# Designing an antibody against a Cohnella tautomerase family protein

The target is a tautomerase family protein from Cohnella: MVLVKIYGIRDKLGAIRLTLSDMVHMSLVDAFGIPEEDKFQRFFWLERDDFVYPAGHSEHYTIIEILIFEGRSDRAKKELINLIYERTAACGLTANDLEIVLIESPRVNWGINGLPADELKLPYRVDI

The starting antibody Fv, with its heavy and light chains each numbered sequentially: VH: QVQLVQSGAEVKKPGSSVKVSCKASGGSLNNFIIHWVRQAPGQGLEWMGGIIALFDKTDYNQRFKGRVTITADESTSTAYMELSSLRSEDTAVYYCARSDFGEAGPFPFAYWGQGTLVTVSS VL: DIVMTQTPLSLSVTPGQPASISCRSSQSVRYSRRYDLLHWYLQKPGQSPQLLIYFASKRASGVPDRFSGSGSGTDFTLKISRVEAEDVGVYYCMQSRKLPFTFGQGTKLEIK

Every structure and every effect on binding here is a computer prediction, not a measurement.

## Trial 1

Heavy phenylalanine 101 to asparagine replaces a CDR-H3 ring resting on target Ile16 and Cys91. Predicted call: far worse. No reliable binding position emerges, probably because a small polar amide cannot cover this hydrophobic patch. The starting design remains the template, the best so far and the basis for the next swap.

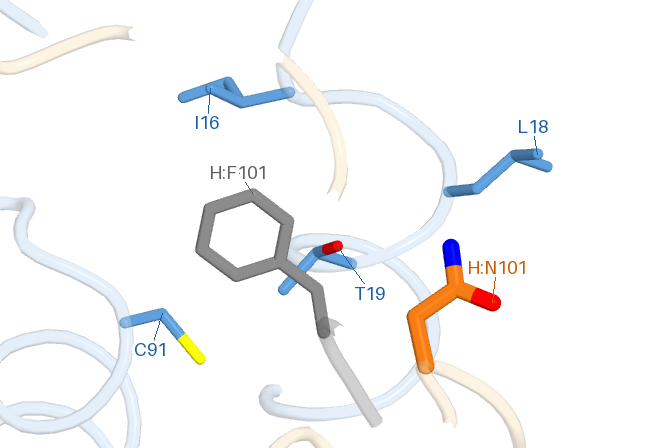
Heavy phenylalanine 101 (gray) to asparagine (orange), with target Ile16, Thr19 and Cys91 (blue). Only one of the repeated predictions is pictured each time, with dashes for its possible hydrogen bonds; the discussion ignores those that don't recur across predictions.

## Trial 2

Heavy leucine 54 to phenylalanine enlarges a CDR-H2 residue that grazes target Lys12, Ala15, Ile16 and His60. The model suggests that this leaves affinity much lower than before. The antibody can no longer be placed with confidence, and the ring may be too bulky for this spot.

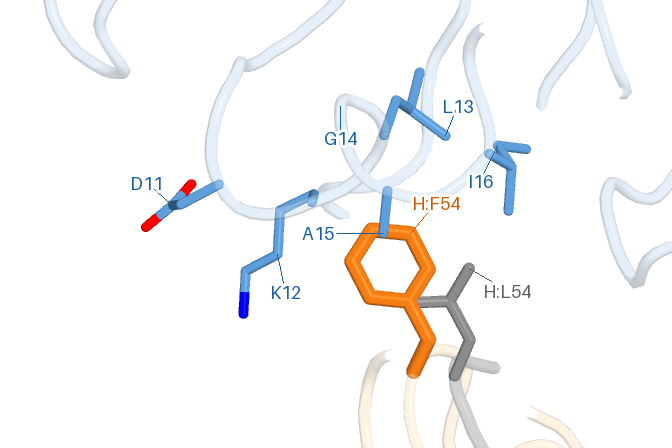
Heavy leucine 54 to phenylalanine, beside target Lys12, Ala15 and Ile16.

## Trial 3

Heavy isoleucine 52 to phenylalanine alters a CDR-H2 contact with target Cys91. The sequence containing it is predicted to bind more loosely. The ring keeps that contact and adds target Gly92, so the trouble is perhaps its shape: touching more need not mean fitting better.

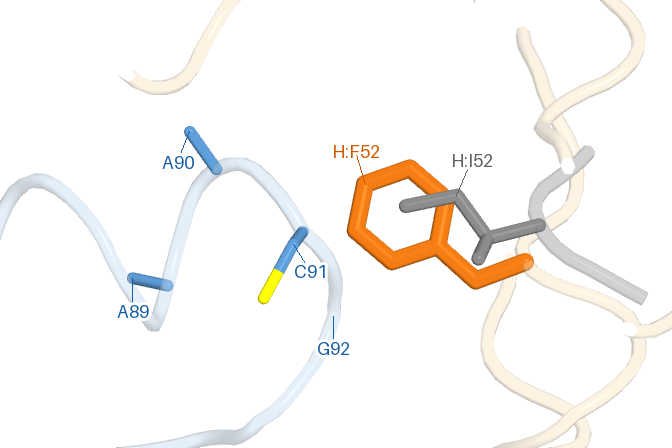
Heavy isoleucine 52 to phenylalanine, beside target Cys91 and Gly92.

## Trial 4

This trial combines heavy alanine 104 to glutamate, light arginine 34 to asparagine and light leucine 37 to tyrosine. Only the arginine, in CDR-L1, has steady contacts, lying against target Met26 and forming a salt bridge with target Glu36. Predicted call: about the same, so the template stays.

Light Asn34 only brushes those partners, heavy Glu104 skims target Asp22 and Met26, and light Tyr37 makes no lasting contact. The salt bridge seems dispensable, unless the other swaps offset its loss.

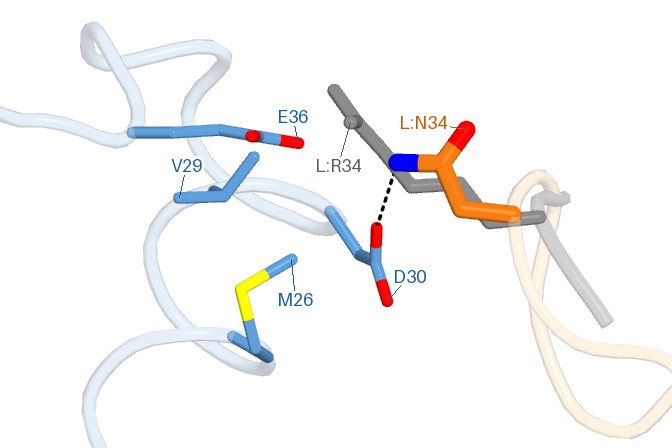
Light arginine 34 to asparagine, near target Met26 and Glu36.

## Trial 5

The swaps are heavy lysine 57 to glutamine, light tyrosine 31 to glycine and light tyrosine 35 to lysine. Light Tyr31 leans on target Arg87, while heavy Lys57 and light Tyr35 just reach target Gly92 and Met26, respectively. The model suggests that affinity ends up far lower. No dependable arrangement is found. Losing the ring against target Arg87 is a plausible cause, but this trial cannot separate the three.

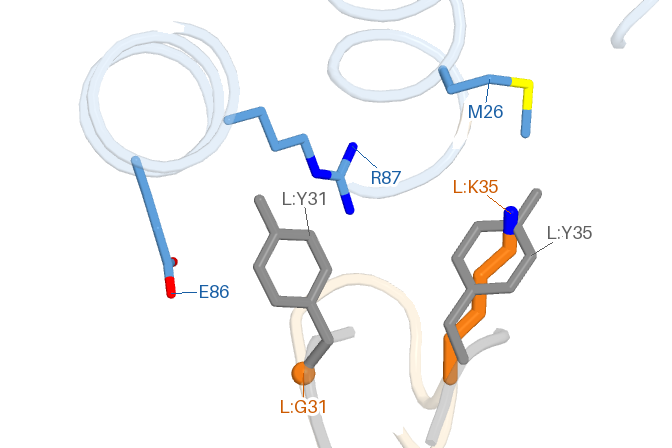
An overlay of light tyrosine 31 to glycine and tyrosine 35 to lysine, with target Met26, Glu86 and Arg87.

## Trial 6

Heavy phenylalanine 101 to tryptophan comes with light arginine 33 to histidine. The phenylalanine covers target Ile16 and Cys91. The arginine forms a salt bridge with target Asp30 and hydrogen-bonds to the backbone of target Val29 and Asp30. The sequence containing both swaps is predicted to bind more tightly and becomes the template.

Heavy Trp101 keeps the old contacts and extends to target Ala15 and Thr19. Light His33 sits against target Val29 and Glu36, hydrogen-bonding to the latter. Elsewhere, heavy Pro106 leaves target Ala90, and light Arg97 loses its salt bridge to target Glu86. The broader indole may cover the hydrophobic patch better, though either swap could supply the gain.

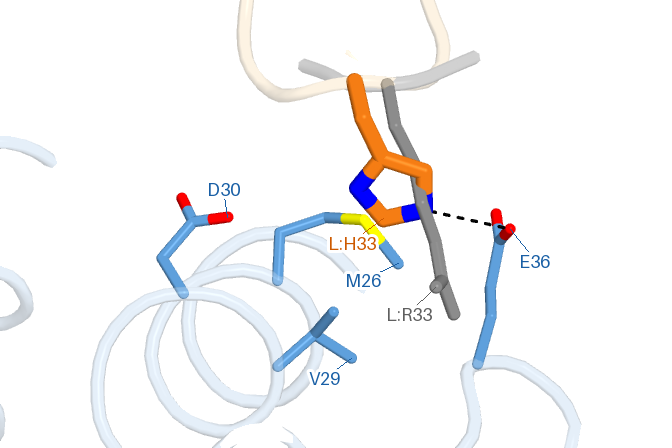
An overlay of light arginine 33 to histidine, with target Val29, Asp30 and Glu36.

## Trial 7

Heavy alanine 104 to serine, heavy glycine 105 to serine and light tyrosine 35 to phenylalanine all change marginal contacts. The alanine and tyrosine graze target Asp22, and the glycine grazes target Thr19 and Met23. Predicted call: no real difference, and the template is kept.

Heavy Ser104 hydrogen-bonds to target Asp22, and heavy Ser105 skims target Thr19. Light Phe35 has no steady partner, and light His33 stops resting on target Glu36. Small gains and losses may cancel.

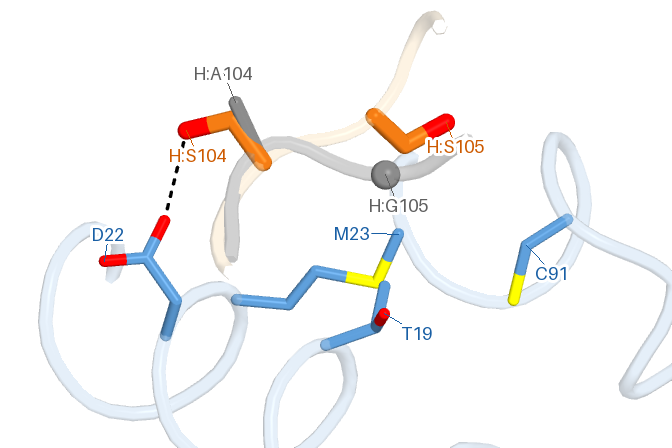
Heavy alanine 104 to serine and glycine 105 to serine, near target Thr19, Asp22 and Met23.

## Trial 8

Heavy leucine 54 to phenylalanine returns, with heavy glycine 102 to threonine and heavy glycine 105 to serine. The backbones of heavy Leu54 and Gly102 hydrogen-bond to target His60 and Thr19, respectively, while heavy Gly105 brushes target Thr19 and Met23. The model suggests much lower affinity and gives no trustworthy placement. Trial 2 implies that the phenylalanine could be enough to explain this, so the threonine's effect is unknown.

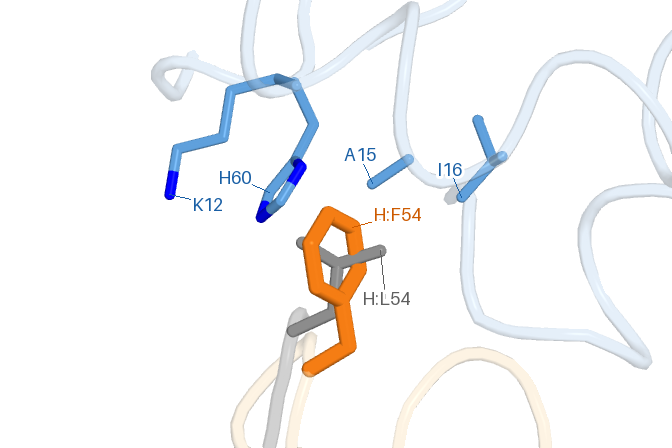
Heavy leucine 54 to phenylalanine, with target Lys12, Ala15, Ile16 and His60.

## Trial 9

Light tyrosine 35 to arginine changes a residue in faint contact with target Asp22. The sequence containing it is expected to bind more tightly and is carried forward as the template.

Light Arg35 forms a salt bridge with that aspartate, and a long, positive side chain reaching an acid on the target helix is the likely benefit. Its neighbors adjust: light His33 trades its hydrogen bond to target Glu36 for a backbone one to target Asp30, and light Arg34 eases away from target Glu36.

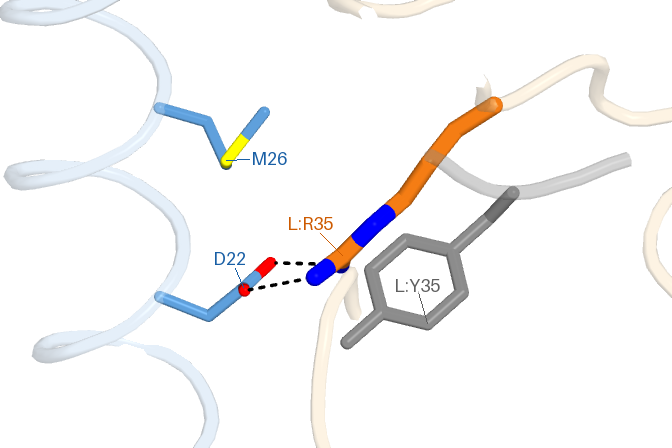
Light tyrosine 35 to arginine, beside target Asp22 and Met26.

## Trial 10

Light serine 32 to valine replaces a small polar residue lying against target Met26. Predicted call: far worse. The valine touches both target Met26 and Arg87, so the contacts do not explain the drop. Its branching or lack of a hydroxyl may unsettle CDR-L1.

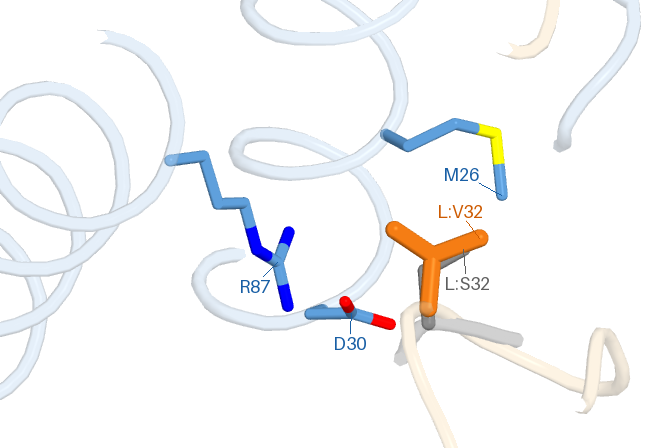
Light serine 32 to valine, among target Met26, Asp30 and Arg87.

## Trial 11

Light arginine 97 to asparagine shortens a CDR-L3 residue that now only grazes target Glu86. The model suggests that affinity stays about where it was. The asparagine makes no steady contact, so the arginine probably contributes little here. The template is unchanged.

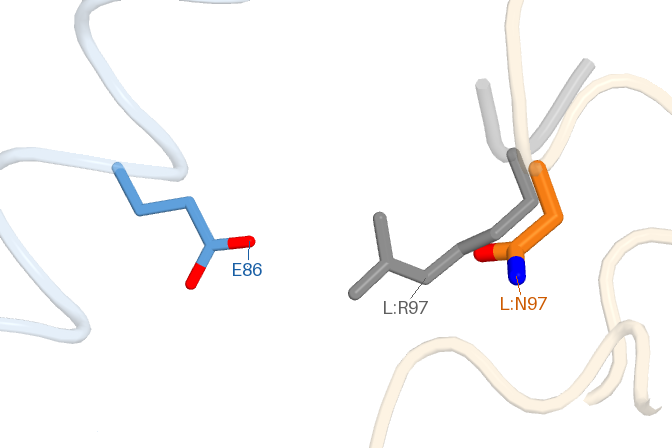
Light arginine 97 to asparagine, near target Glu86.

## Trial 12

Light tyrosine 31 to glycine is now tried alone. The tyrosine lies against target Arg87 and hydrogen-bonds to it through its own backbone. The sequence containing glycine is predicted to bind far more loosely, with no convincing docked position. Glycine could still offer the backbone bond, which points to the lost ring or added loop flexibility as the cause.

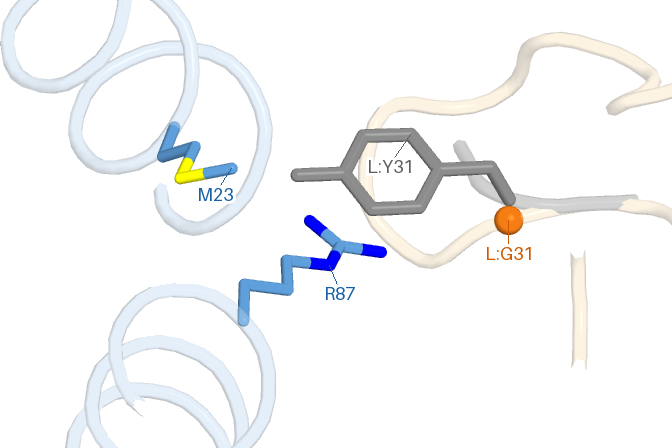
An overlay of light tyrosine 31 to glycine, with target Met23 and Arg87.

## Trial 13

Light serine 32 to arginine accompanies light arginine 34 to threonine. The serine rests on target Met26, and the old arginine just reaches target Glu36. Predicted call: far worse. The complex is too uncertain to read contacts from. Together with trial 10, this suggests that light position 32 has little room, although the threonine may share the blame.

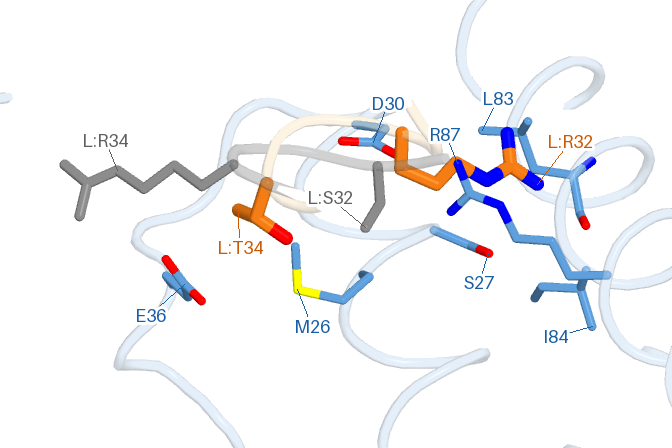
An overlay of light serine 32 to arginine and arginine 34 to threonine, with target Met26, Asp30, Glu36 and Arg87.

## Trial 14

Heavy tryptophan 101 to valine is paired with heavy glutamate 103 to arginine. The tryptophan covers target Ile16, Thr19 and Cys91, and the glutamate skims target Leu18 and Asp22. The model suggests far lower affinity and finds no secure placement. A positive charge might be expected to suit target Asp22, so the lost aromatic surface is the likelier cause, as in trial 1, but neither swap is isolated.

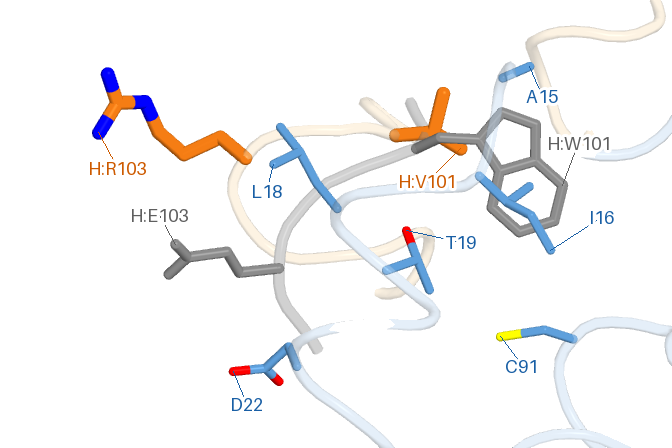
An overlay of heavy tryptophan 101 to valine and glutamate 103 to arginine, with target Ile16, Thr19, Asp22 and Cys91.

## Trial 15

Light histidine 33 to asparagine joins light arginine 34 to asparagine. The histidine's backbone hydrogen-bonds to target Asp30, and the arginine brushes target Glu36. The sequence containing both is predicted to bind more loosely. Light Asn33 bonds to target Glu36 instead, and light Asn34 has no steady partner. Losing the link to target Asp30 may leave the loop less well seated.

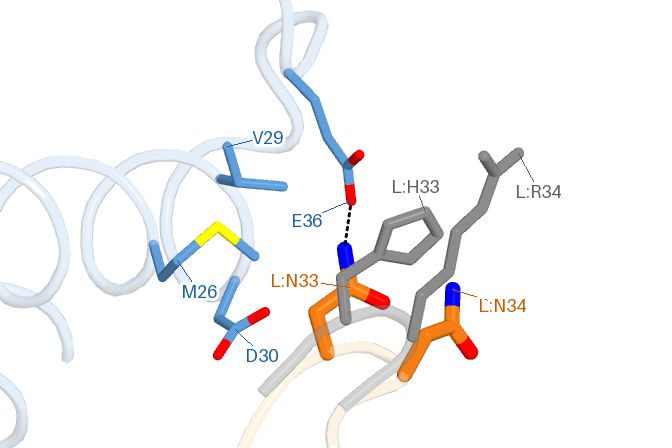
Light histidine 33 to asparagine and arginine 34 to asparagine, near target Val29, Asp30 and Glu36.

## Trial 16

The swaps are heavy leucine 29 to phenylalanine in CDR-H1, heavy proline 108 to leucine in CDR-H3 and light arginine 34 to asparagine. Neither heavy residue steadily touches the target, and the arginine grazes target Glu36. Predicted call: better. All three enter the template.

Light Asn34 hydrogen-bonds to target Glu36, while the new heavy residues stay off the target. Heavy Leu54, Pro106 and Phe107 gain contacts with target Lys12, Cys91 and Ala90, respectively, and heavy Phe55 loses target Leu13. The heavy swaps may reshape their loops from within. No single swap can take the credit, and the asparagine also appears in trials 4 and 15 without a net gain.

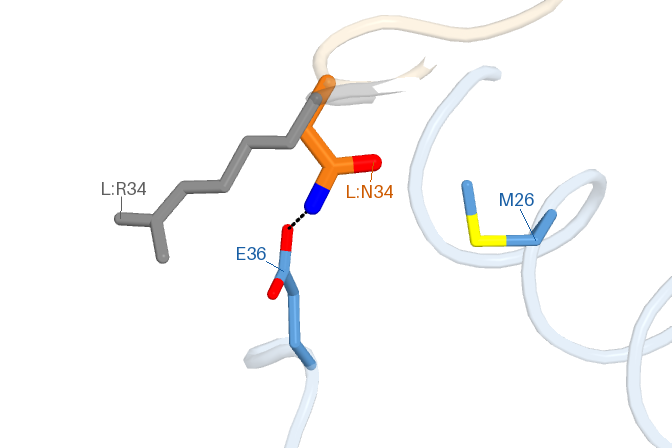
Light arginine 34 to asparagine, beside target Met26 and Glu36.

## Trial 17

Three heavy swaps come together: asparagine 30 to proline, leucine 54 to aspartate and phenylalanine 55 to tryptophan. The asparagine hydrogen-bonds to the backbone of target Asp11, and the leucine meets target Lys12 and His60. The phenylalanine nestles among target Ile16, His60, Cys91, Gly92 and Leu93. The model suggests that the set leaves affinity lower than before.

Heavy Pro30 rests on target Ala15 without the old hydrogen bond. Heavy Asp54 forms a salt bridge with target Lys12 and keeps its backbone bond to target His60. Heavy Trp55 gains target Leu13 but loses target Cys91, as do heavy Pro106 and Phe107. Weaker packing around that cysteine may outweigh the new contacts, though the swaps cannot be judged separately.

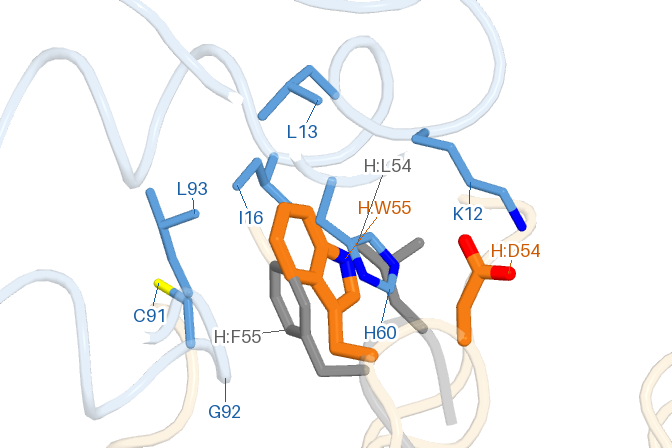
Heavy phenylalanine 55 to tryptophan and leucine 54 to aspartate, with target Lys12, Leu13, His60 and Cys91.

## What this target wants

The best design is the template from trial 16, with a confidently modelled interface and far better predicted binding than the start. It carries heavy Phe29, Trp101 and Leu108, and light His33, Asn34 and Arg35.

Its sequence: VH: QVQLVQSGAEVKKPGSSVKVSCKASGGSFNNFIIHWVRQAPGQGLEWMGGIIALFDKTDYNQRFKGRVTITADESTSTAYMELSSLRSEDTAVYYCARSDWGEAGPFLFAYWGQGTLVTVSS VL: DIVMTQTPLSLSVTPGQPASISCRSSQSVRYSHNRDLLHWYLQKPGQSPQLLIYFASKRASGVPDRFSGSGSGTDFTLKISRVEAEDVGVYYCMQSRKLPFTFGQGTKLEIK

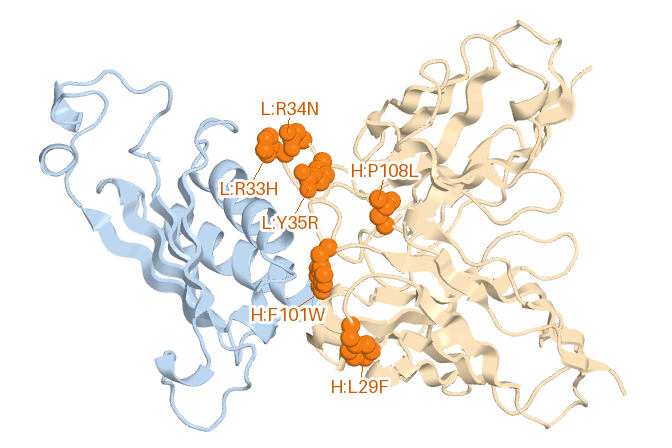
The whole final complex, with the target pale blue, the antibody pale orange and the changed side chains as orange spheres.

The predictions favor hydrophobic cover over target Ile16 and Cys91. Heavy position 101 appears to need a large aromatic side chain, supported by heavy Ile52, Phe55, Pro106 and Phe107. Backbone hydrogen bonds from heavy Leu54 and Gly102 to target His60 and Thr19 flank this patch.

On the light chain, they favor Tyr31 against target Arg87, a small Ser32, and a positive Arg35 facing target Asp22. Light His33 and Asn34 supply hydrogen bonds in the acidic region of target Asp30 and Glu36, although neither is tested alone. Light Arg97 seems replaceable.

The predictions argue against phenylalanine at heavy 52 or 54, small residues at heavy 101, glycine at light 31, larger residues at light 32, and combinations that pull the heavy loops off target Cys91.